# Nanobody mutations at the interface with ribosomal protein bL20

The target is large ribosomal subunit protein bL20 from Mycolicibacterium smegmatis.

Target sequence: MARVKRALNAQKKRRTVLKASKGYRGQRSRLYRKAKEQQLHSLTYAYRDRRARKGEFRKLWISRINAAARANDITYNRLIQGLKAAGVEVDRKNLAELAVSDPAAFTALVDVARAALPEDVNAPSGEAA

Starting nanobody, numbered sequentially along the chain: QVQLQESGGGLVQPGGSLRLSCAASGYISDDAVMNWVRQAPGEGREWVSGIRVGDGKTYYADSVKGRFTIARDNVKNTLYLLMDSLKSDDTAVYYCARIDMYYDSSRIFVYWGQGTQVTVSS

All structures and effects on binding described here are computed predictions, not laboratory measurements.

## CDR1 and the surface around target Val88

The first step combines V33I in CDR1 with K57R in CDR2 and is predicted to be neutral. Binder Val33 only grazes target Val88 and Val112, whereas the larger isoleucine rests against both. Arg57 gives the binder a hydrogen bond to the backbone of target Ala85, where lysine has no steady partner. These contacts bring no net gain, so the starting design remains the parent sequence.

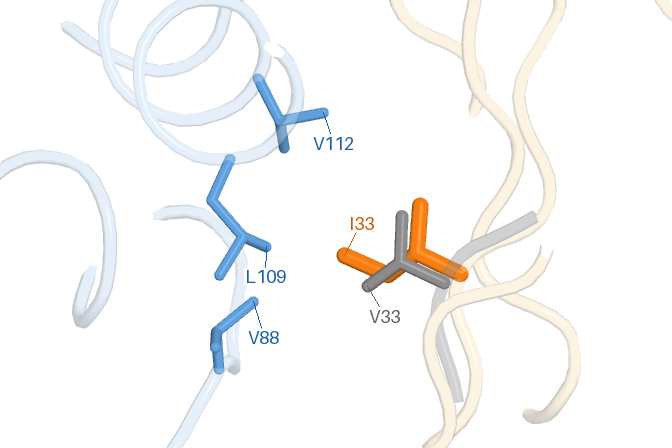
V33I beside target Val88, Leu109 and Val112, with the old side chain gray, the new one orange and target residues blue. In every panel, a dashed line is a polar contact in that particular model; the description keeps to bonds found in a majority of the models.

Pairing V33M with I108M in CDR3 is predicted to be strongly deleterious. In the parent sequence, Ile108 lies against target Val90, Asn94 and Leu98. Flexible methionines may fit less well than the branched residues they replace, but the mutant cannot be placed reliably on the target, so neither can be singled out.

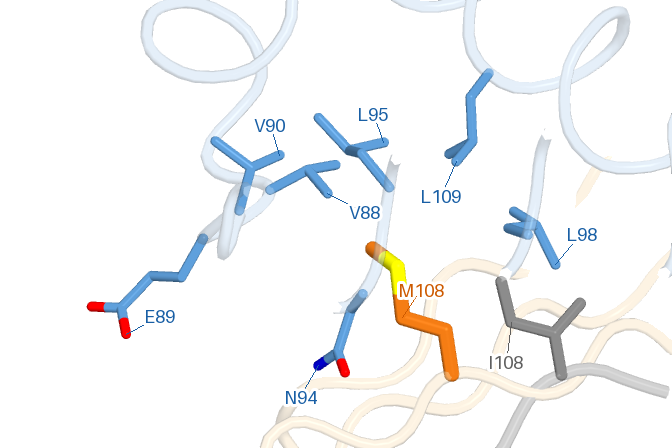
I108M with nearby target residues, including Val90, Asn94 and Leu98.

V33I with F109G in CDR3 has a deleterious predicted effect. Binder Ile33 now meets only target Val88, and CDR2 loses contacts with target Ala86 and Gly87, despite new salt bridges to target Arg25 and Arg30. Binder residue 109 has no lasting target contact in either form, so its phenylalanine may instead support the shape of the loop.

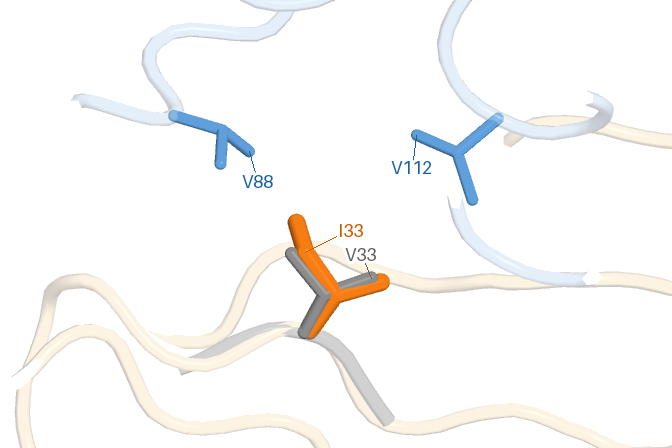
V33I near target Val88 and Val112, with the old binder overlaid on the new pose.

When V33I is joined by F109P, the prediction is strongly deleterious. No dependable binding arrangement emerges. Proline restricts the backbone while glycine loosens it, yet both remove the aromatic ring, which fits a structural role for binder Phe109 without proving one.

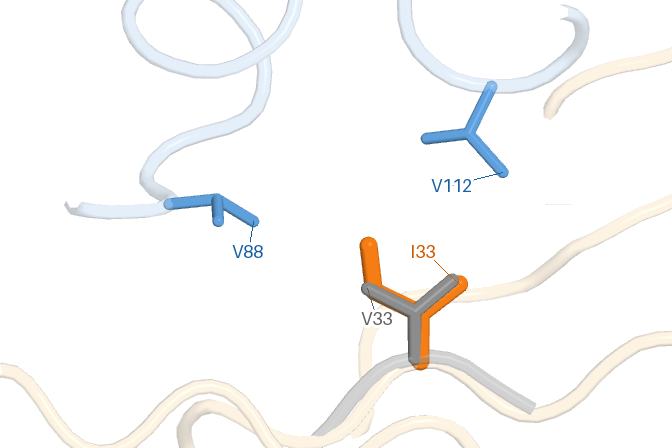
V33I and target Val88 and Val112, with the old binder superimposed on the new pose.

The combination of N35F in CDR1 and Y103R in CDR3 is predicted to be highly deleterious. Binder Asn35 only brushes target Ala108 and Val112; phenylalanine presses against target Val88 and Val112. Binder Arg103 loses the tyrosine's contact with target Glu89, despite its complementary charge. The nanobody shifts, and its Trp47 leaves target Ala108 and Asp111, possibly because the new ring needs more room.

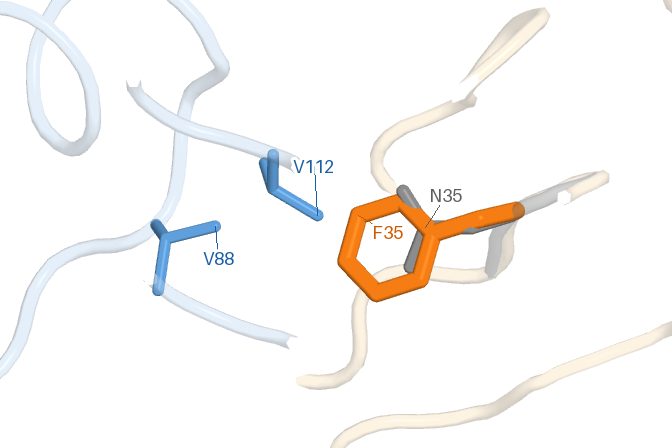
N35F beside target Val88 and Val112, with the old binder laid over the new pose.

V33F together with Y103H is neutral in the prediction. Binder Phe33 covers target Ala86, Val88 and Val112, more than valine reaches, while the smaller His103 scarcely meets target Glu89. A gain at one site may offset a loss at the other. The parent sequence is still the starting design.

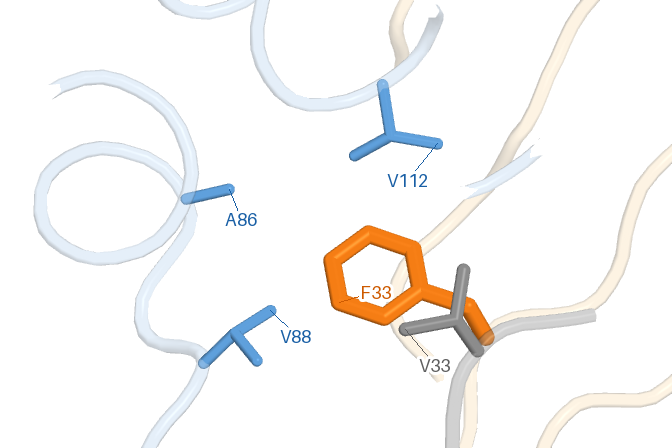
V33F with target Ala86, Val88 and Val112.

## CDR2 and the target backbone from Ala85 to Gly87

The next step, R52N with K57R, is predicted to be beneficial. Binder Arg52 lies against target Gly87 and bonds to its backbone; the shorter Asn52 bonds to the backbone of target Ala86 instead. Binder Arg57 adds a hydrogen bond to the backbone of target Ala85. Exposed backbone groups at a helix end are natural partners for such polar side chains. K57R also appears in the neutral first step, suggesting that Asn52 or the pairing matters. Both mutations enter the parent sequence.

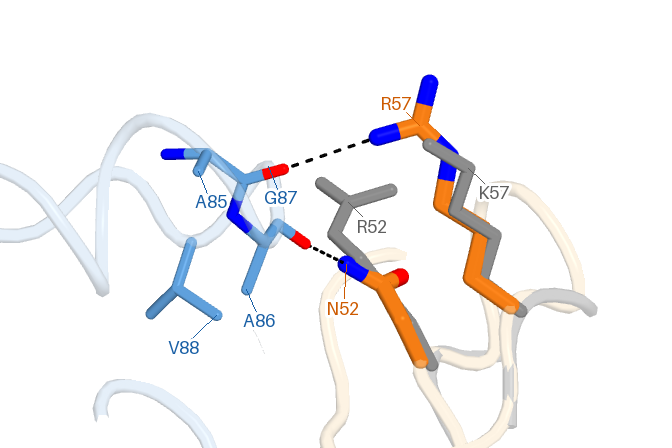
R52N and K57R alongside target Ala85, Ala86, Gly87 and Val88.

A strongly deleterious effect is predicted for R57L with V110H in CDR3. The mutant's placement is uncertain, so only the parent contacts offer clues. Leucine's side chain cannot reproduce the hydrogen bond from binder Arg57 to target Ala85, and histidine puts a larger, polar ring where binder Val110 meets target Ala105.

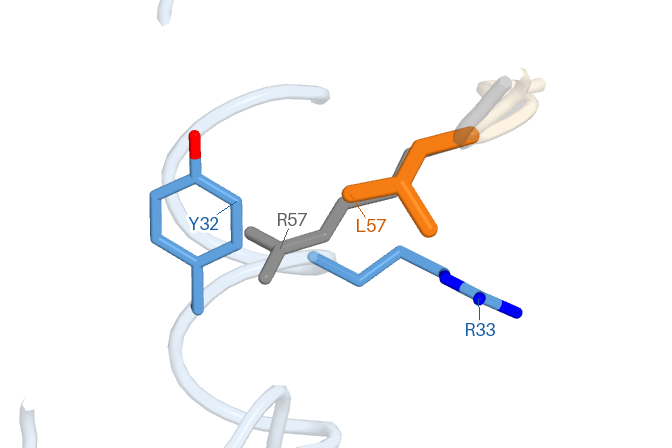
R57L with target Tyr32 and Arg33, the old binder overlaid on the new pose.

R57V plus I99R in CDR3 is predicted to be severely deleterious. No credible complex is obtained. Valine removes the side-chain donor at binder position 57, and arginine replaces binder Ile99, which sits on target Ala105 and Leu109. Burying a charge against these nonpolar residues is probably costly.

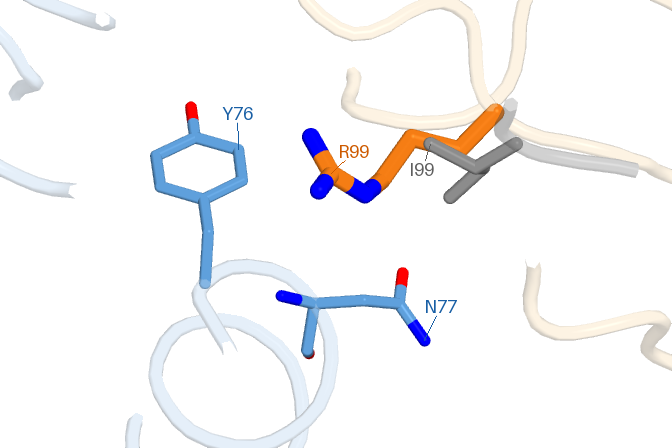
I99R with target Tyr76 and Asn77, the old binder superimposed on the new pose.

## Contacts along the target helices

Y59F in CDR2 and R107Y in CDR3 are together predicted to be deleterious. Binder Phe59 keeps the tyrosine's contacts with target Ala86, Val112, Ala115 and Ala116. Binder Arg107 only skims target Asn94, whereas Tyr107 reaches target Leu40 and Leu43 and hydrogen bonds to target Arg48. The nanobody moves and its Ile108 loses target Val90 and Leu98, which may outweigh the new contacts.

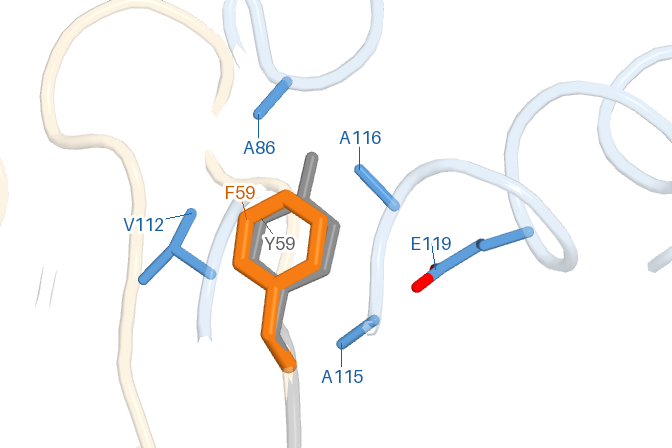
Y59F near target Ala86, Val112, Ala115 and Ala116, with the old binder overlaid on the new pose.

For N52L with I99W, the predicted effect is strongly deleterious. The binder has no well-defined position. Leucine cannot make the bond from binder Asn52 to the backbone of target Ala86, and tryptophan may be too bulky for the space binder Ile99 fills beside target Ala105 and Leu109.

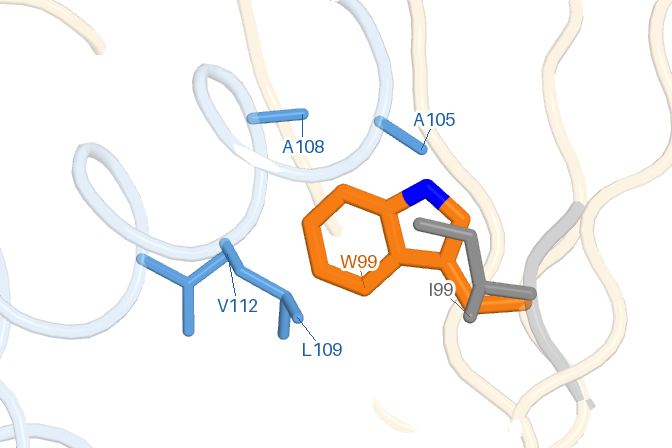
I99W with target Ala105, Ala108, Leu109 and Val112.

Combining Y59F with I99V is predicted to be neutral. Binder Phe59 again preserves the ring's contacts, suggesting that the hydroxyl is dispensable and that R107Y is the likelier cause of the earlier loss. Binder Val99 gives up target Ala105 but keeps target Leu109, so a smaller aliphatic residue appears tolerable. Neither mutation is retained.

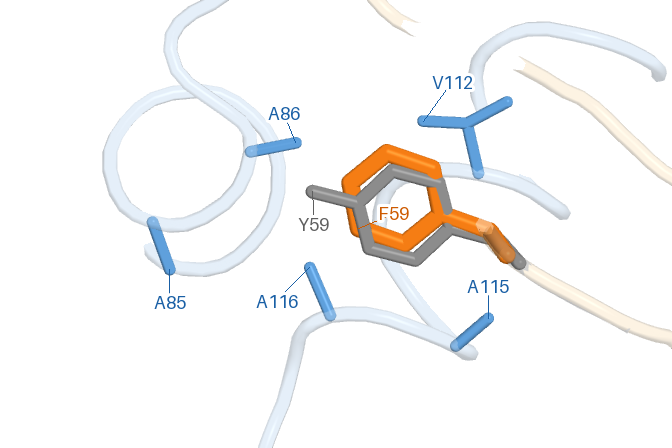
Y59F among target Ala85, Ala86, Val112, Ala115 and Ala116.

N52T with I108F gives a deleterious prediction. Binder Thr52 lacks asparagine's bond to target Ala86, and Phe108 trades target Val90 and Asn94 for Glu97 while keeping Leu98. The binder is displaced, perhaps by the larger ring, and loses hydrogen bonds from its Ser106 to target Asn94 and from its Trp112 to target Asp102.

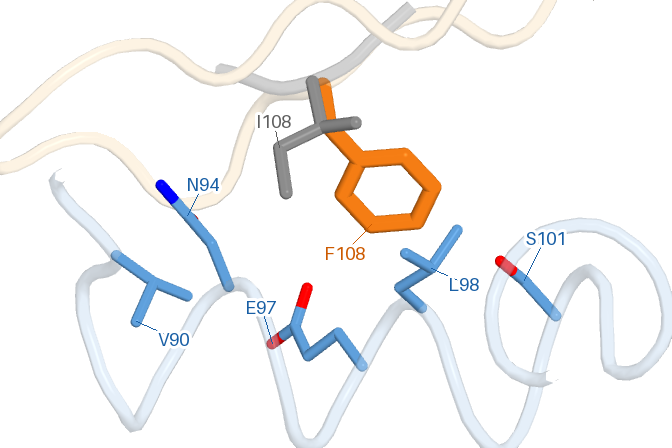
I108F with target Val90, Asn94, Glu97, Leu98 and Ser101.

## The CDR2 and CDR3 loops at the interface rim

G54N in CDR2 with S106G in CDR3 is predicted to be beneficial. Binder residue 54 has no steady target contact before or after, and residue 106 bonds to target Asn94 through its backbone, which glycine preserves. Binder Met101 regains a contact with target Val90 seen in the starting design. The loops may settle more favorably, although the mutated residues' own contacts do not explain the gain. Both mutations are carried forward.

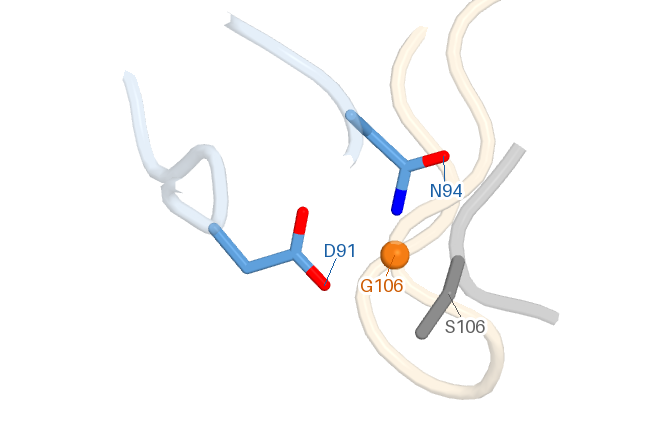
S106G beside target Asp91 and Asn94.

V53T in CDR2 and D104P in CDR3 have a slightly beneficial predicted effect, and both join the parent sequence. Neither position steadily engages the target in either form, so contacts offer no explanation. Proline may stiffen CDR3 in a useful shape, but this step does not separate the two mutations.

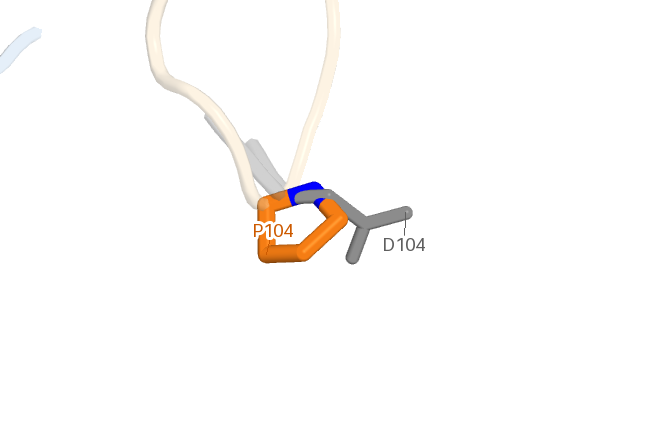
D104P, with no target residue close enough to be drawn.

The reversion T53V, made with V110A, is predicted to be neutral. Binder residue 53 still has no target partner, and residue 110 exchanges contact with target Ala105 for target Asp102. A smaller nonpolar side chain seems acceptable there, and the parent sequence stands.

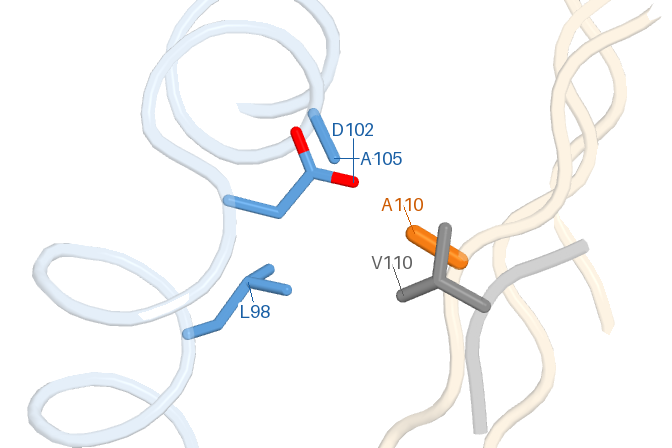
V110A with target Leu98, Asp102 and Ala105.

With N52Y and Y103K, the prediction is mildly deleterious. In the current parent sequence, Asn52 bonds to the backbones of target Ala86 and Gly87; tyrosine keeps only the latter bond while leaning on target Gly87 and Val88. Binder Lys103 forms a salt bridge with target Glu89, replacing the tyrosine's packing and its bond to that residue's backbone. An exposed charge pair may not repay those losses.

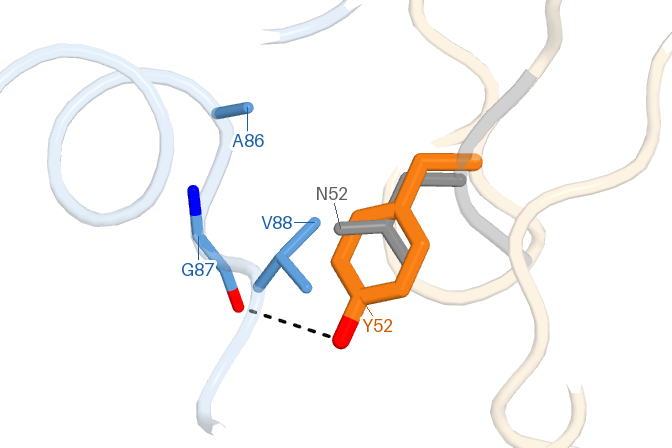
N52Y beside target Ala86, Gly87 and Val88.

Restoring two starting residues through N52R and G106S is predicted to be neutral. Like asparagine, binder Arg52 now bonds to the backbones of target Ala86 and Gly87, and binder Ser106 keeps the backbone bond to target Asn94. The earlier gains therefore need not depend on Asn52 or Gly106 alone. The parent sequence is unchanged.

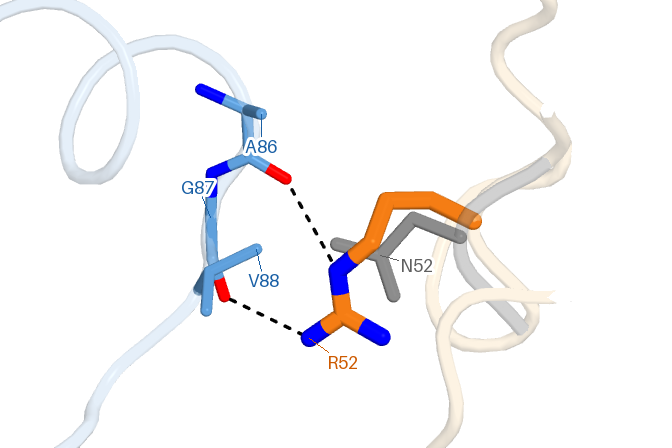
N52R beside target Ala86, Gly87 and Val88.

M101Y and V110D, both in CDR3, are predicted to be strongly deleterious. The complex cannot be modelled with confidence. Binder Met101 normally rests on target Val88 and Val90, where a rigid ring may fit poorly, and aspartate would put a negative charge by target Ala105 and near target Asp102.

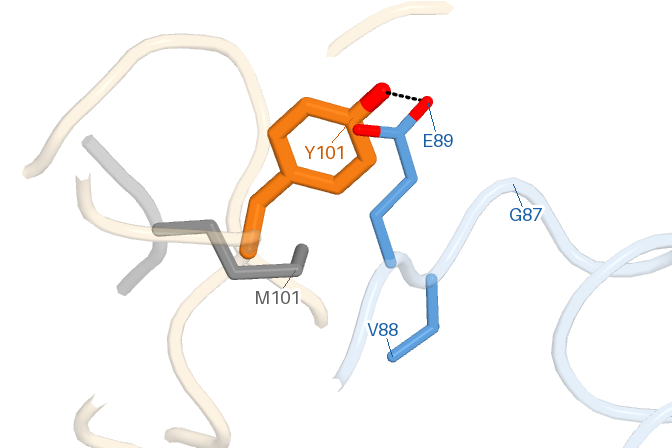
M101Y with target Gly87, Val88 and Glu89, the old binder overlaid on the new pose.

## The complete interface

The best design carries R52N, V53T, G54N, K57R, D104P and S106G. Together these mutations are predicted to be strongly beneficial relative to the start, and the interface is modelled with confidence.

Final sequence: QVQLQESGGGLVQPGGSLRLSCAASGYISDDAVMNWVRQAPGEGREWVSGINTNDGRTYYADSVKGRFTIARDNVKNTLYLLMDSLKSDDTAVYYCARIDMYYPSGRIFVYWGQGTQVTVSS

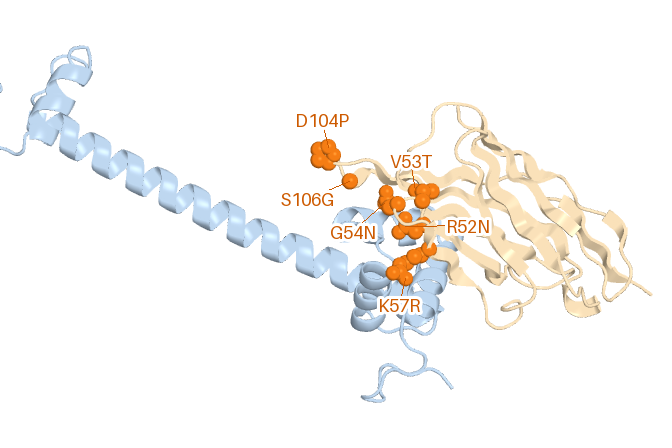
The final complex, with the target pale blue, the binder pale orange and side chains that differ from the start as orange spheres.

The predictions favor a largely nonpolar binder face along the target helix from Ala104 to Ala116. Binder Trp47, Tyr59 and Trp112 supply aromatic surfaces, with Trp112 also bonding to target Asp102, while Val33, Ile99 and Val110 provide compact aliphatic ones. Phenylalanine at binder position 59, valine at 99 and alanine at 110 appear tolerated, and enlarging residue 33 shows no net benefit. Binder Met101 and Ile108 cover the neighboring patch around target Val88 and Val90.

Among polar contacts, the predictions favor a donor at binder position 52, asparagine or arginine, that reaches the backbones of target Ala86 and Gly87. They also favor binder Tyr103 against target Glu89, and a backbone at binder position 106 that reaches target Asn94. Binder Arg57 seems worth keeping, although its bond to target Ala85 appears in only some models and is not a steady part of the final interface.

The predictions disfavor designs with charged or bulky residues at binder positions 99 and 110, aromatic rings at 35, 101, 107 or 108, a positive charge at 103, or the loss of Phe109. Because these mutations all come in pairs, each individual warning is an inference.